Mutating a nanobody against ribosomal silencing factor RsfS

A tryptophan on a β-strand marked the site where this nanobody met its target, ribosomal silencing factor RsfS from a Chloroflexota bacterium. All structures and binding outcomes here were predicted by computer, and none was measured.

Target sequence: MSLNQEKIRNTDEEFKRANSLTDILADKQVADILLLDLRALQTFADFFIIGTVDNIRQAKTVVDLISKQKKELGASLIKQDGGPESDWILLDVSGVVIHLFNKETREYYDLESLWSSAKTILRIH

Starting nanobody: QVQLQESGGGLEQPGGSLRLSCATSGVLSGFSDIGWYRQAPGKQRELVATFTRDGGTDYADFVEGRFTISRDNAKNTVYLQMNGLRPEDTAVYYCHARLSFFGGAYDPEYWGQGTQVTVSS

A model of the two together, with the target as the first chain:
Amino acid sequence: MSLNQEKIRNTDEEFKRANSLTDILADKQVADILLLDLRALQTFADFFIIGTVDNIRQAKTVVDLISKQKKELGASLIKQDGGPESDWILLDVSGVVIHLFNKETREYYDLESLWSSAKTILRIH
Amino acid sequence: QVQLQESGGGLEQPGGSLRLSCATSGVLSGFSDIGWYRQAPGKQRELVATFTRDGGTDYADFVEGRFTISRDNAKNTVYLQMNGLRPEDTAVYYCHARLSFFGGAYDPEYWGQGTQVTVSS
């Protein structure tokens, strides 16, 4: 196995995880899913996934499902921040950071504009 | 959308006073830090005073007790009382708000448009 093949596989691990997480969100009917690539920005996160939830129960269901699939996602650590009081839940799944908002909170904080220099990989409406 | 609107800047004599206001479009407690930065021509933006996530305040050393930060949560407004103004305080003053996640590893920041403070020599 050459070093180039290991580098390519290591670079692809986070992208595969991001795609799997996007699929989980879509399957749980999270709305307006946006996948952003931050790898060119040399920050601590590789990808952002931004999605809109209708209520806190939907958000909790998504969070619980992701936690149960930690090994399948290839994640070594999952961290959660934000909370129901702010209507904003943030998950760091080993370099893939997921933002779950209600619609009003998403429009207010407008992270999409803050990270406009990140490359959009896909959007699911 | 988060909006931070500064007012209260202007022209003052050395030793004079100004009070800056920053009206926010949302509740102040929604931010981890909120306060004031300044930028003089040709210089980097620097902290003046801010409320921090632990409920305290942080002042730059150059303030030397001359400025006081305060807030009115009912009006969603942060103030900077500036006394003993000096010509070196001449700058654009910006309202700044920050959220802090994962102990500060990832911090969205928001800035106002700025208000000019000019202290004649």
């Amino acid at each position: 196995m050459s070093l180039n093949q290991e580098k390519i596989r290591n670079t692809d691990e986070e992208f595969k995880r991001a795609n799997s997480l996007t699929d989980i969100l879509a399957d749980k009917q999270v709305a307006d899913i946006l996948l952003l690539d931050l790898r060119a920005l040399q920050t601590f996160a590789d990808f952002f996934i931004i999605g809109t939830v209708d209520n806190i129960r939907q958000a909790k269901t998504v969070v619980d499902l992701i936690s149960k699939q930690k090994k399948e996602l290839g994640a070594s650590l999952i961290k959660q921040d934000g909370g129901p009081e702010s209507d904003w839940i943030l998950l760091d799944v080993s370099g893939v950071v997921i933002h779950l908002f209600n619609k009003e909170t998403r429009e207010y904080y407008d992270l999409e504009s803050l990270w406009s220099s990140a490359k959009t990989i896909l959007r699911i409406h | 959308q988060v909006q931070l609107q500064e007012s209260g800047g202007g022209l003052e004599q050395p030793g004079g006073s100004l009070r800056l206001s920053c009206a926010t479009s949302g509740v102040l407690s929604g931010f981890s830090d909120i306060g004031w930065y300044r930028q003089a021509p040709g210089k980097q933006r620097e902290l003046v005073a801010t409320f921090t996530r632990d409920g305290g305040t942080d002042y730059a050393d150059f303030v030397e007790g001359r400025f006081t930060i305060s807030r009115d949560n009912a009006k969603n407004t942060v103030y900077l009382q500036m006394n003993g103004l000096r010509p070196e305080d001449t700058a654009v003053y910006y309202c700044h708000a920050r959220l802090s996640f994962f102990g500060g590893a990832y911090d969205p920041e928001y800035w106002g448009q700025g208000t000019q403070v000019t202290v004649s020599s």

That tryptophan, the target's Trp88, lay against the binder's CDR3 loop, which also reached nearby strands, loops and a helical stretch around the target's Tyr109. Residues are numbered sequentially along each chain, not by an antibody scheme. Each round mutated the best design so far, called the reference, and was compared with it.

Round 1. Phe31Ile in CDR1 was combined with Leu99Asn and Tyr106Arg in CDR3. Phe31 had grazed the target's Tyr108 and Tyr109, Leu99 had rested on its Trp88 and Tyr109, and Tyr106 had lain against its Phe44, Phe48, Leu90, His99 and Trp115. Predicted binding went down sharply, and the reference stayed. No reliable pose emerged. A charged arginine may suit that mostly hydrophobic patch poorly, but no single mutation could be blamed.

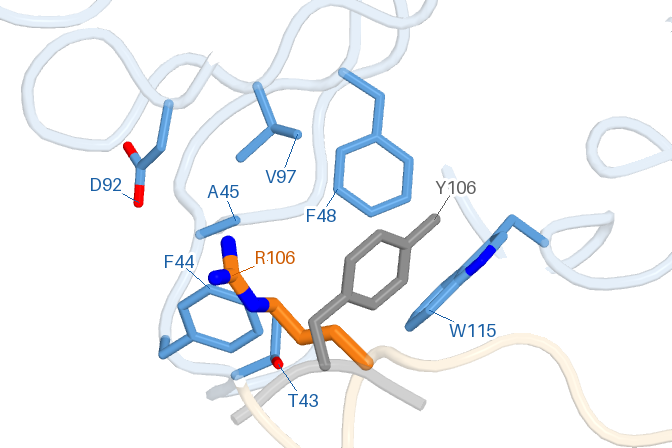
Tyr106Arg laid onto the earlier pose near the target's Phe44, Phe48 and Trp115, with the old side chain gray, the new one orange and target residues blue. These views use one predicted model apiece and draw its polar contacts as dashes; the description keeps to bonds found in a majority of the models.

Round 2. Tyr106His alone put a smaller ring against the same patch. In this binder, it reduced predicted binding and was dropped. The pose was uncertain, but histidine is polar and plausibly a poor partner for the target's Phe44 and Phe48.

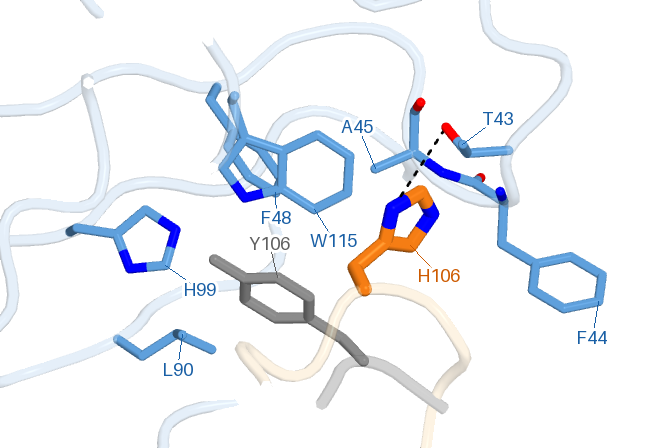
Tyr106His with the target's Phe44, Phe48, Leu90, His99 and Trp115.

Round 3. Phe102Tyr added a hydroxyl to a CDR3 ring that had packed against the target's Lys79, Gln80, Asp81, Leu90 and Asp92, while its backbone hydrogen-bonded to Asp81. The mutation was flagged for a large predicted affinity loss and discarded. No dependable pose remained to inspect. The ring may have fitted too closely to leave room for a hydroxyl.

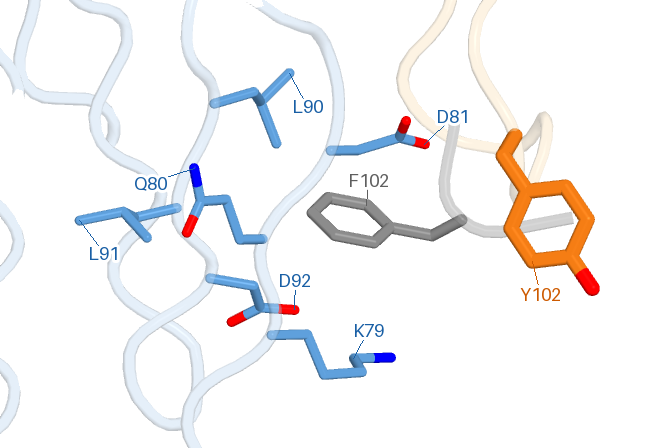
Phe102Tyr laid onto the earlier pose beside the target's Lys79, Asp81, Leu90 and Asp92.

Round 4. Tyr110Thr shortened a CDR3 residue that had hydrogen-bonded to the backbone of the target's Tyr109 and packed against that residue and Leu114. With the threonine, the complex was expected to be much less stable, so the reference held. The binder could not be placed with confidence. Threonine has a hydroxyl too, but probably lacked the reach to use it here.

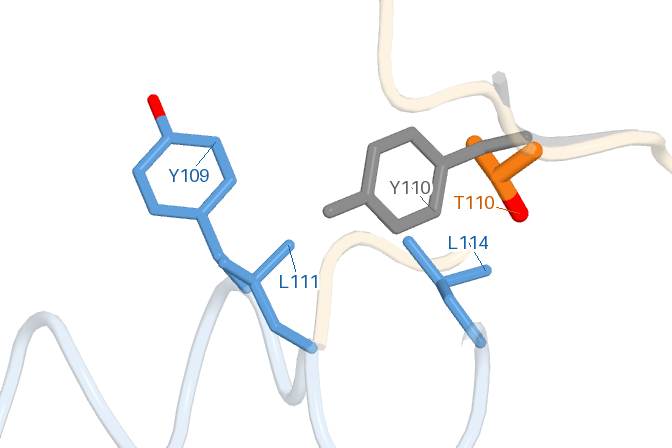
Tyr110Thr laid onto the earlier pose near the target's Tyr109, Leu111 and Leu114.

Round 5. Tyr110His offered the target's Tyr109 and Leu114 a different ring capable of hydrogen bonding. The predicted outcome for binding was a steep decline, and the tyrosine stayed. The pose was unresolved. Histidine, being shorter, may have been unable to pack and reach the target's backbone at once.

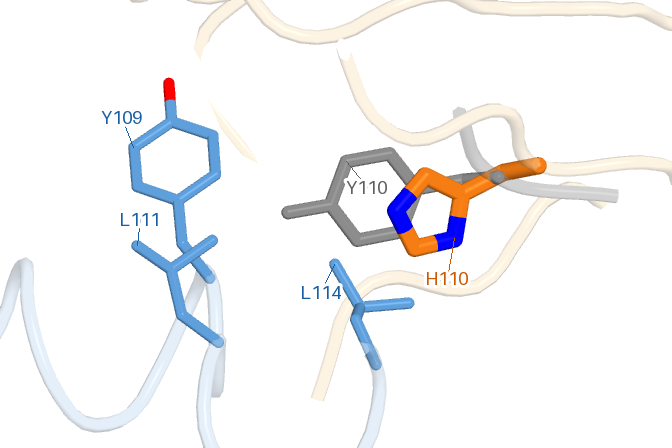
Tyr110His with the target's Tyr109, Leu111 and Leu114.

Round 6. Tyr110Ile replaced the same hydrogen-bonding ring with a branched hydrocarbon. Its modelled effect on binding was strongly detrimental, and it was set aside. With no credible pose, the inference was only that hydrophobicity did not suffice beside the target's Leu114.

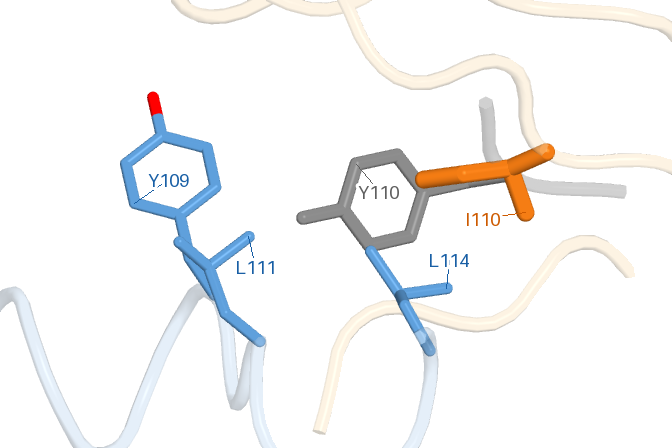
Tyr110Ile with the target's Tyr109, Leu111 and Leu114.

Round 7. Tyr110Lys put a long, charged side chain where the ring had met the target's Tyr109. Predicted binding fell a long way, leaving the reference unchanged. No firm pose was found. Lysine can donate a hydrogen bond, but presumably could not stand in for a flat, rigid packing surface.

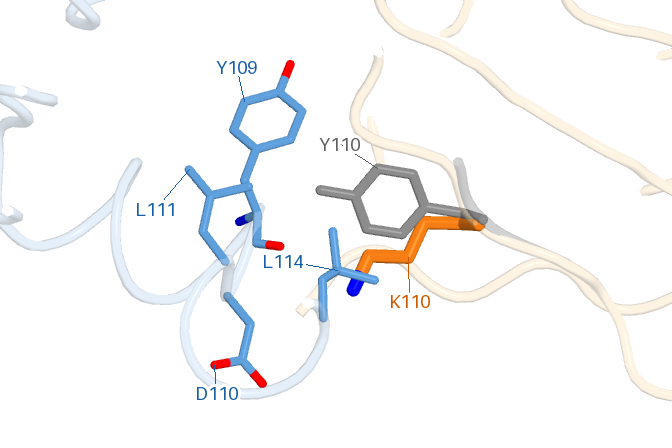
Tyr110Lys laid onto the earlier pose near the target's Tyr109, Asp110 and Leu114.

Round 8. Pro108Val changed a CDR3 proline that had touched the target's Leu111. In this binder, it greatly boosted predicted binding, and the variant became the reference. Valine still packed against Leu111, while the binder's Tyr106 lost contact with the target's Trp115. These contacts did not explain the gain. Removing proline's backbone constraint may have let the loop settle better.

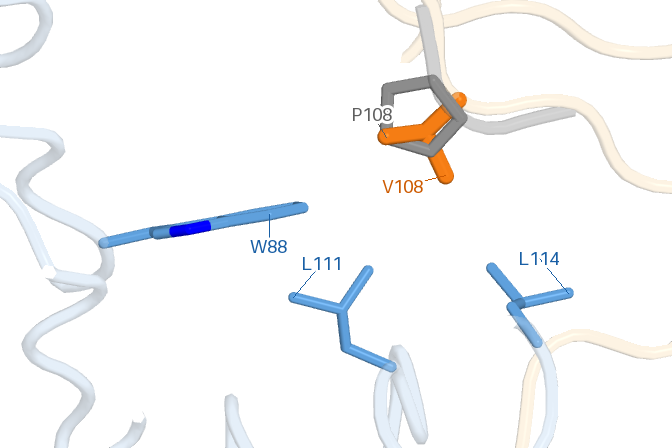
Pro108Val with the target's Trp88, Leu111 and Leu114.

Round 9. Phe31Tyr, Phe101Leu and Tyr110Lys were made together. Phe31 had brushed the target's Tyr108 and Tyr109, Phe101 in CDR3 had packed against its Asp81, Trp88 and Leu90, and Tyr110 had held its Tyr109 and Leu114. The set was flagged for a large predicted affinity loss and rejected. It gave no trustworthy pose. Tyr110Lys, already costly alone, could have been enough, so little was learned about the others.

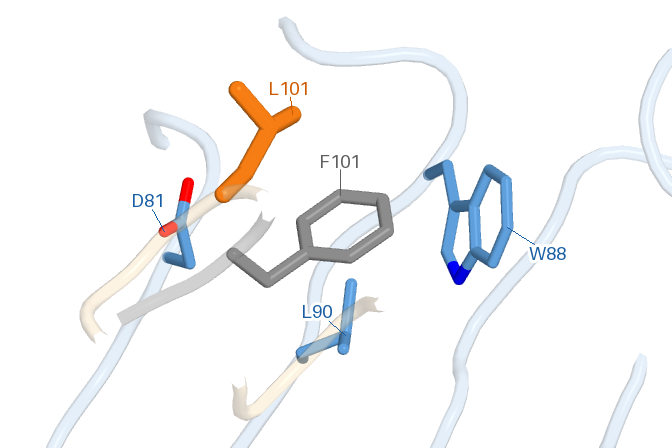
Phe101Leu laid onto the earlier pose beside the target's Asp81, Trp88 and Leu90.

Round 10. Tyr106Leu replaced the ring then touching the target's Phe44, Phe48, Leu90 and His99. With the leucine, the complex was expected to be more stable, and this became the reference. Leu106 kept both phenylalanines, gave up Leu90 and His99, and reached Trp115. The binder's Val108 also met the target's Trp115, and Phe101 gained its Gly82 and Gly83. Set beside the histidine result, this suggested that the patch preferred a nonpolar side chain and did not need a ring.

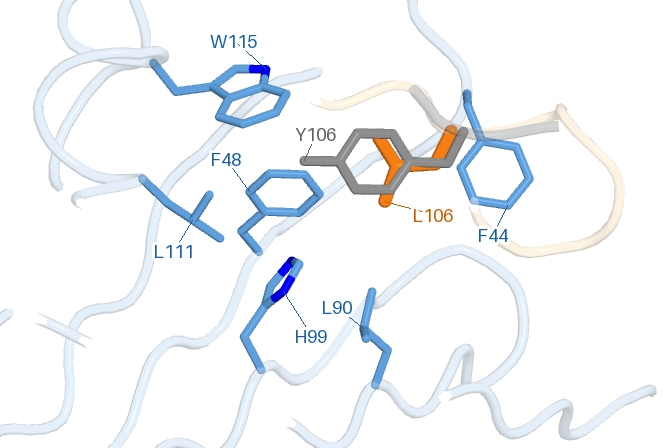
Tyr106Leu with the target's Phe44, Phe48, Leu90, His99 and Trp115.

Round 11. Tyr110Pro removed the side chain that bonded to the target's Tyr109 backbone and leaned on its Leu114. The predicted outcome was a severe decline in binding, and the mutation was not kept. The pose was indeterminate. Proline offers neither the ring surface nor the hydroxyl, and may also have distorted the loop.

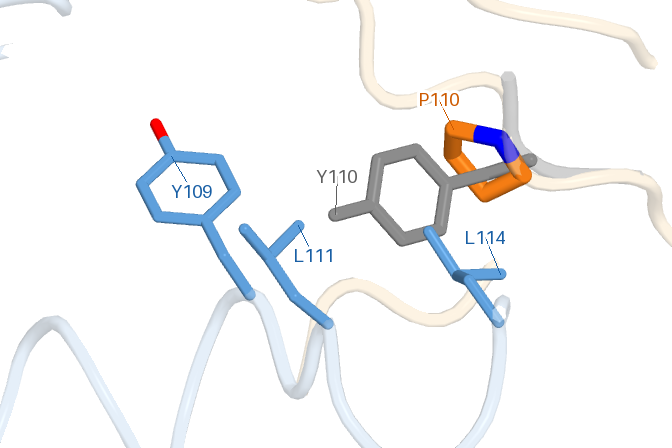
Tyr110Pro laid onto the earlier pose near the target's Tyr109, Leu111 and Leu114.

Round 12. Gly30Arg in CDR1 joined Leu99Asn and Ala105Thr in CDR3. Gly30 had just skimmed the target's Pro84, Leu99 had contacted its Pro84, Trp88 and Tyr109, and Ala105 had touched its Phe44. The computed effect on binding was favorable, and all three were carried forward. Arg30 packed against the target's Tyr108 and Tyr109 and made a backbone hydrogen bond to Tyr109, while Phe31 settled onto Tyr108. Asn99 retained only Trp88, and Thr105 stayed on Phe44. The binder's Phe101 lost the two glycines, and Leu106 lost Trp115. A closer CDR1 grip on the helical tyrosines may have outweighed these losses, although no mutation was isolated.

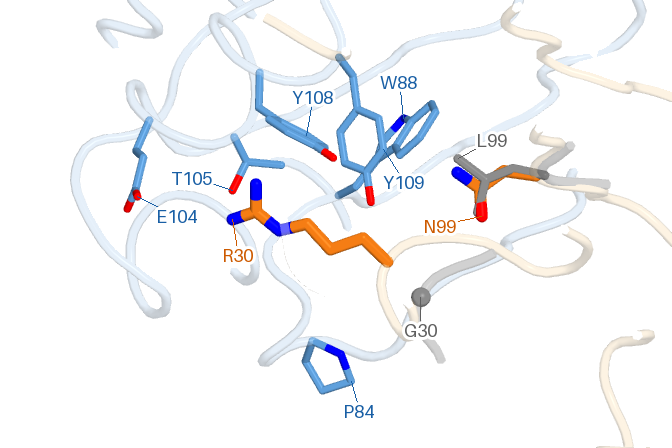
Gly30Arg and Leu99Asn with the target's Pro84, Trp88, Tyr108 and Tyr109.

Round 13. Gly26Ile in CDR1 came with Phe102Tyr and Thr105Val. Gly26 had been at the fringe of the target's Tyr108, the binder's Thr105 had touched Phe44, and Phe102 had by now added the target's Phe44 to its strand contacts. Predicted binding dropped heavily, and the reference stood. No convincing pose appeared. Phe102Tyr was the likeliest cause, given round 3, but the others could have contributed.

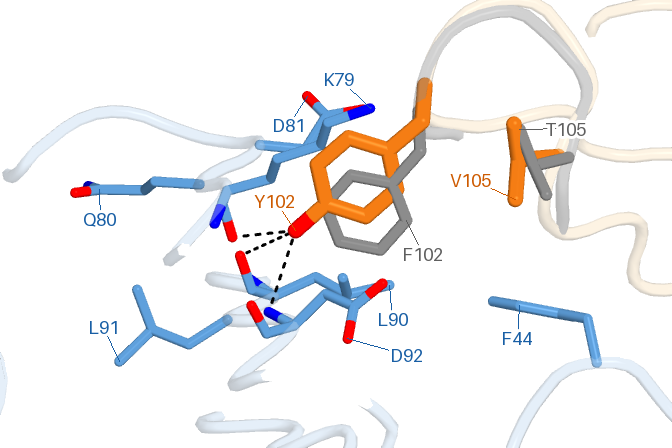
Phe102Tyr and Thr105Val with the target's Phe44, Lys79, Asp81, Leu90 and Asp92.

Round 14. Phe102Ile exchanged the ring lying across the target's Phe44, Lys79, Gln80, Asp81, Leu90 and Asp92 for a smaller, branched group. In this binder, it greatly reduced predicted binding and was abandoned. Isoleucine kept the backbone hydrogen bond to Asp81 but packed only against Lys79 and Leu90, and the binder's Arg30 stopped packing on the target's Tyr109. It probably covered too little of the surface that phenylalanine had spanned.

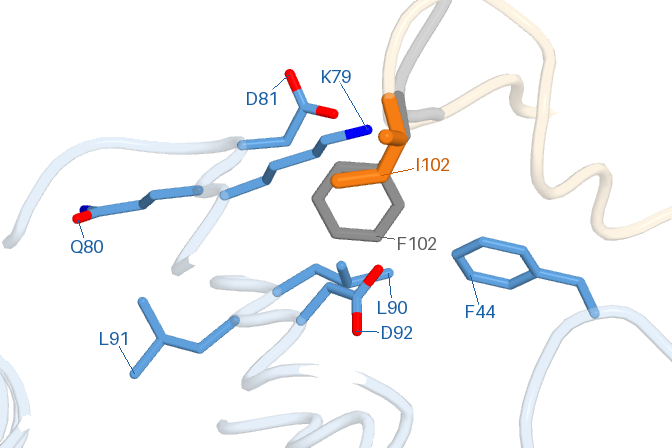
Phe102Ile with the target's Phe44, Lys79, Gln80, Asp81, Leu90 and Asp92.

Round 15. Thr105Leu enlarged a binder residue whose only partner had been the target's Phe44. It was flagged as making about no difference to predicted affinity, so threonine remained. Leucine touched the same ring, and the binder's Arg30 lost its packing against the target's Tyr109. The extra hydrophobic bulk apparently found nothing more to cover.

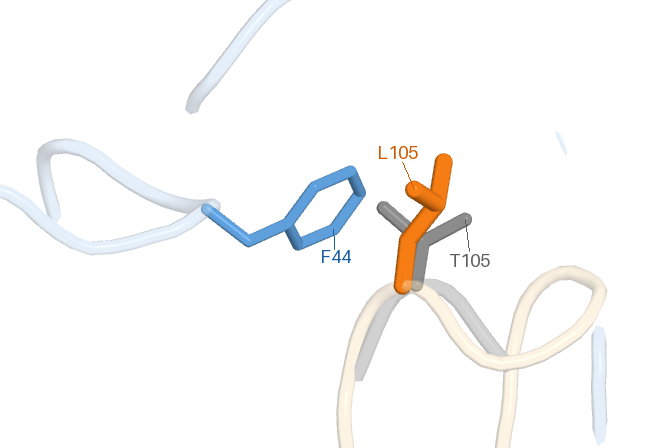
Thr105Leu with the target's Phe44.

Round 16. Gly26Ala, Leu106Phe and Tyr110Asn were combined. Gly26 had grazed the target's Tyr108, Leu106 had rested on its Phe44 and Phe48, and Tyr110 had engaged its Tyr109 and Leu114. With these mutations, the complex was expected to be far less stable, and none was adopted. The pose could not be trusted. Losing Tyr110 could account for this, leaving the merit of phenylalanine at 106 unsettled.

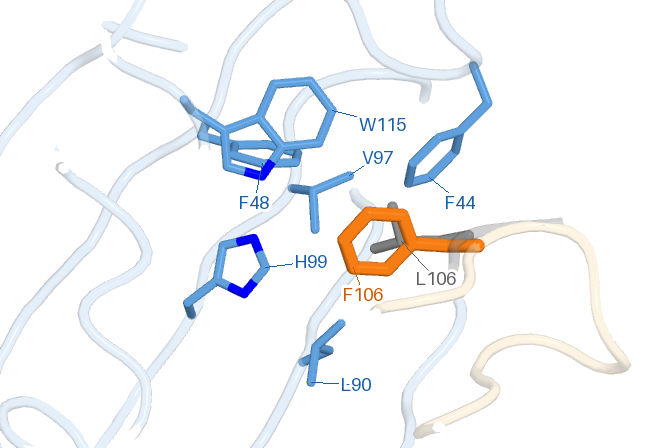
Leu106Phe with the target's Phe44, Phe48, Leu90, His99 and Trp115.

Round 17. Phe101Leu alone removed the ring that had lain on the target's Asp81, Trp88 and Leu90. The predicted outcome was a large decline in binding, and the reference was retained. No secure pose resulted. Leucine is also hydrophobic, so the broad aromatic face was probably what mattered beside Trp88.

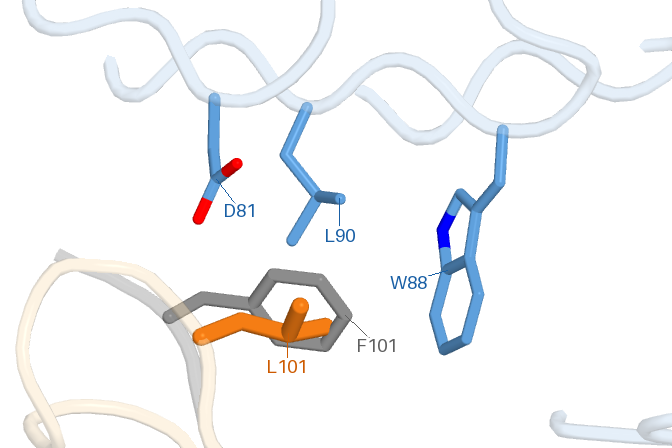
Phe101Leu with the target's Asp81, Trp88 and Leu90.

Round 18. Arg30Leu, Phe101His and Phe102Leu were made together. Arg30 had packed on the target's Tyr108 and Tyr109, Phe101 on its Asp81, Trp88 and Leu90, and Phe102 on its Phe44 and adjoining strands. The modelled effect on binding was strongly detrimental, and the set was declined. Leu30 kept Tyr108 and the backbone bond to Tyr109, but no longer packed on Tyr109. His101 kept the same partners, and Leu106 regained the target's Trp115. Leu102 held Lys79, Leu90, Asp92 and the backbone bond to Asp81, but lost its packing on Phe44, Gln80 and Asp81. Thinner coverage at 102 and a more polar ring at 101 were both plausible causes.

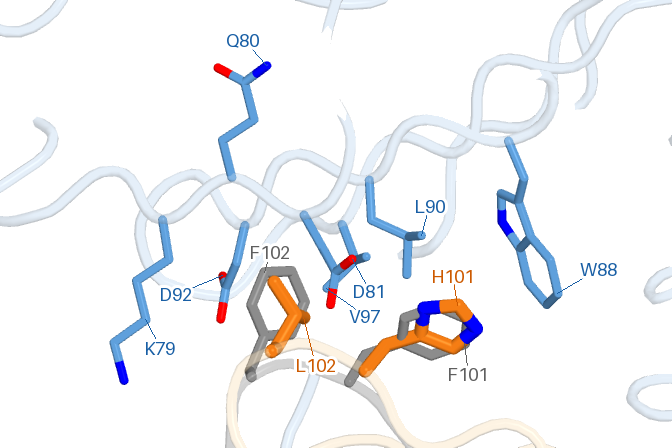
Phe102Leu and Phe101His with the target's Lys79, Asp81, Trp88, Leu90 and Asp92.

The best design was the reference from round 12, carrying Gly30Arg, Leu99Asn, Ala105Thr, Tyr106Leu and Pro108Val. It was predicted to bind far better than the starting nanobody, with a confidently modelled interface.

Final nanobody: QVQLQESGGGLEQPGGSLRLSCATSGVLSRFSDIGWYRQAPGKQRELVATFTRDGGTDYADFVEGRFTISRDNAKNTVYLQMNGLRPEDTAVYYCHARNSFFGGTLDVEYWGQGTQVTVSS

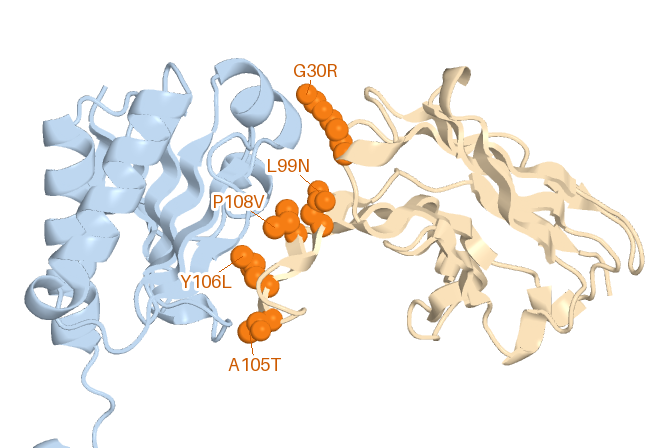
The whole final complex, with the target pale blue, the binder pale orange and side chains that differ from the start as orange spheres.

Against this target, the predictions favored keeping three aromatic residues in CDR3: Phe101 on the target's Trp88 and Leu90, Phe102 across its Lys79 to Asp81 stretch with a backbone hydrogen bond to Asp81, and Tyr110 against its Tyr109 and Leu114, bonded to the Tyr109 backbone. Every variant that replaced one of these fared far worse, even when the change only added a hydroxyl at 102.

Around those anchors, the predictions favored leucine at binder position 106, facing the target's Phe44 and Phe48, and valine over proline at 108, which ended up against its Trp88 and Trp115. The target's Tyr108 and Tyr109 were held by the binder's framework Val2, which bonded backbone to backbone with Tyr108, and by CDR1, where Arg30 was favored only as part of a set with Asn99 and Thr105. Position 105 accepted threonine or leucine about equally. The changes to avoid, by these predictions, were smaller or more polar replacements for the aromatic anchors, and histidine or possibly arginine at 106.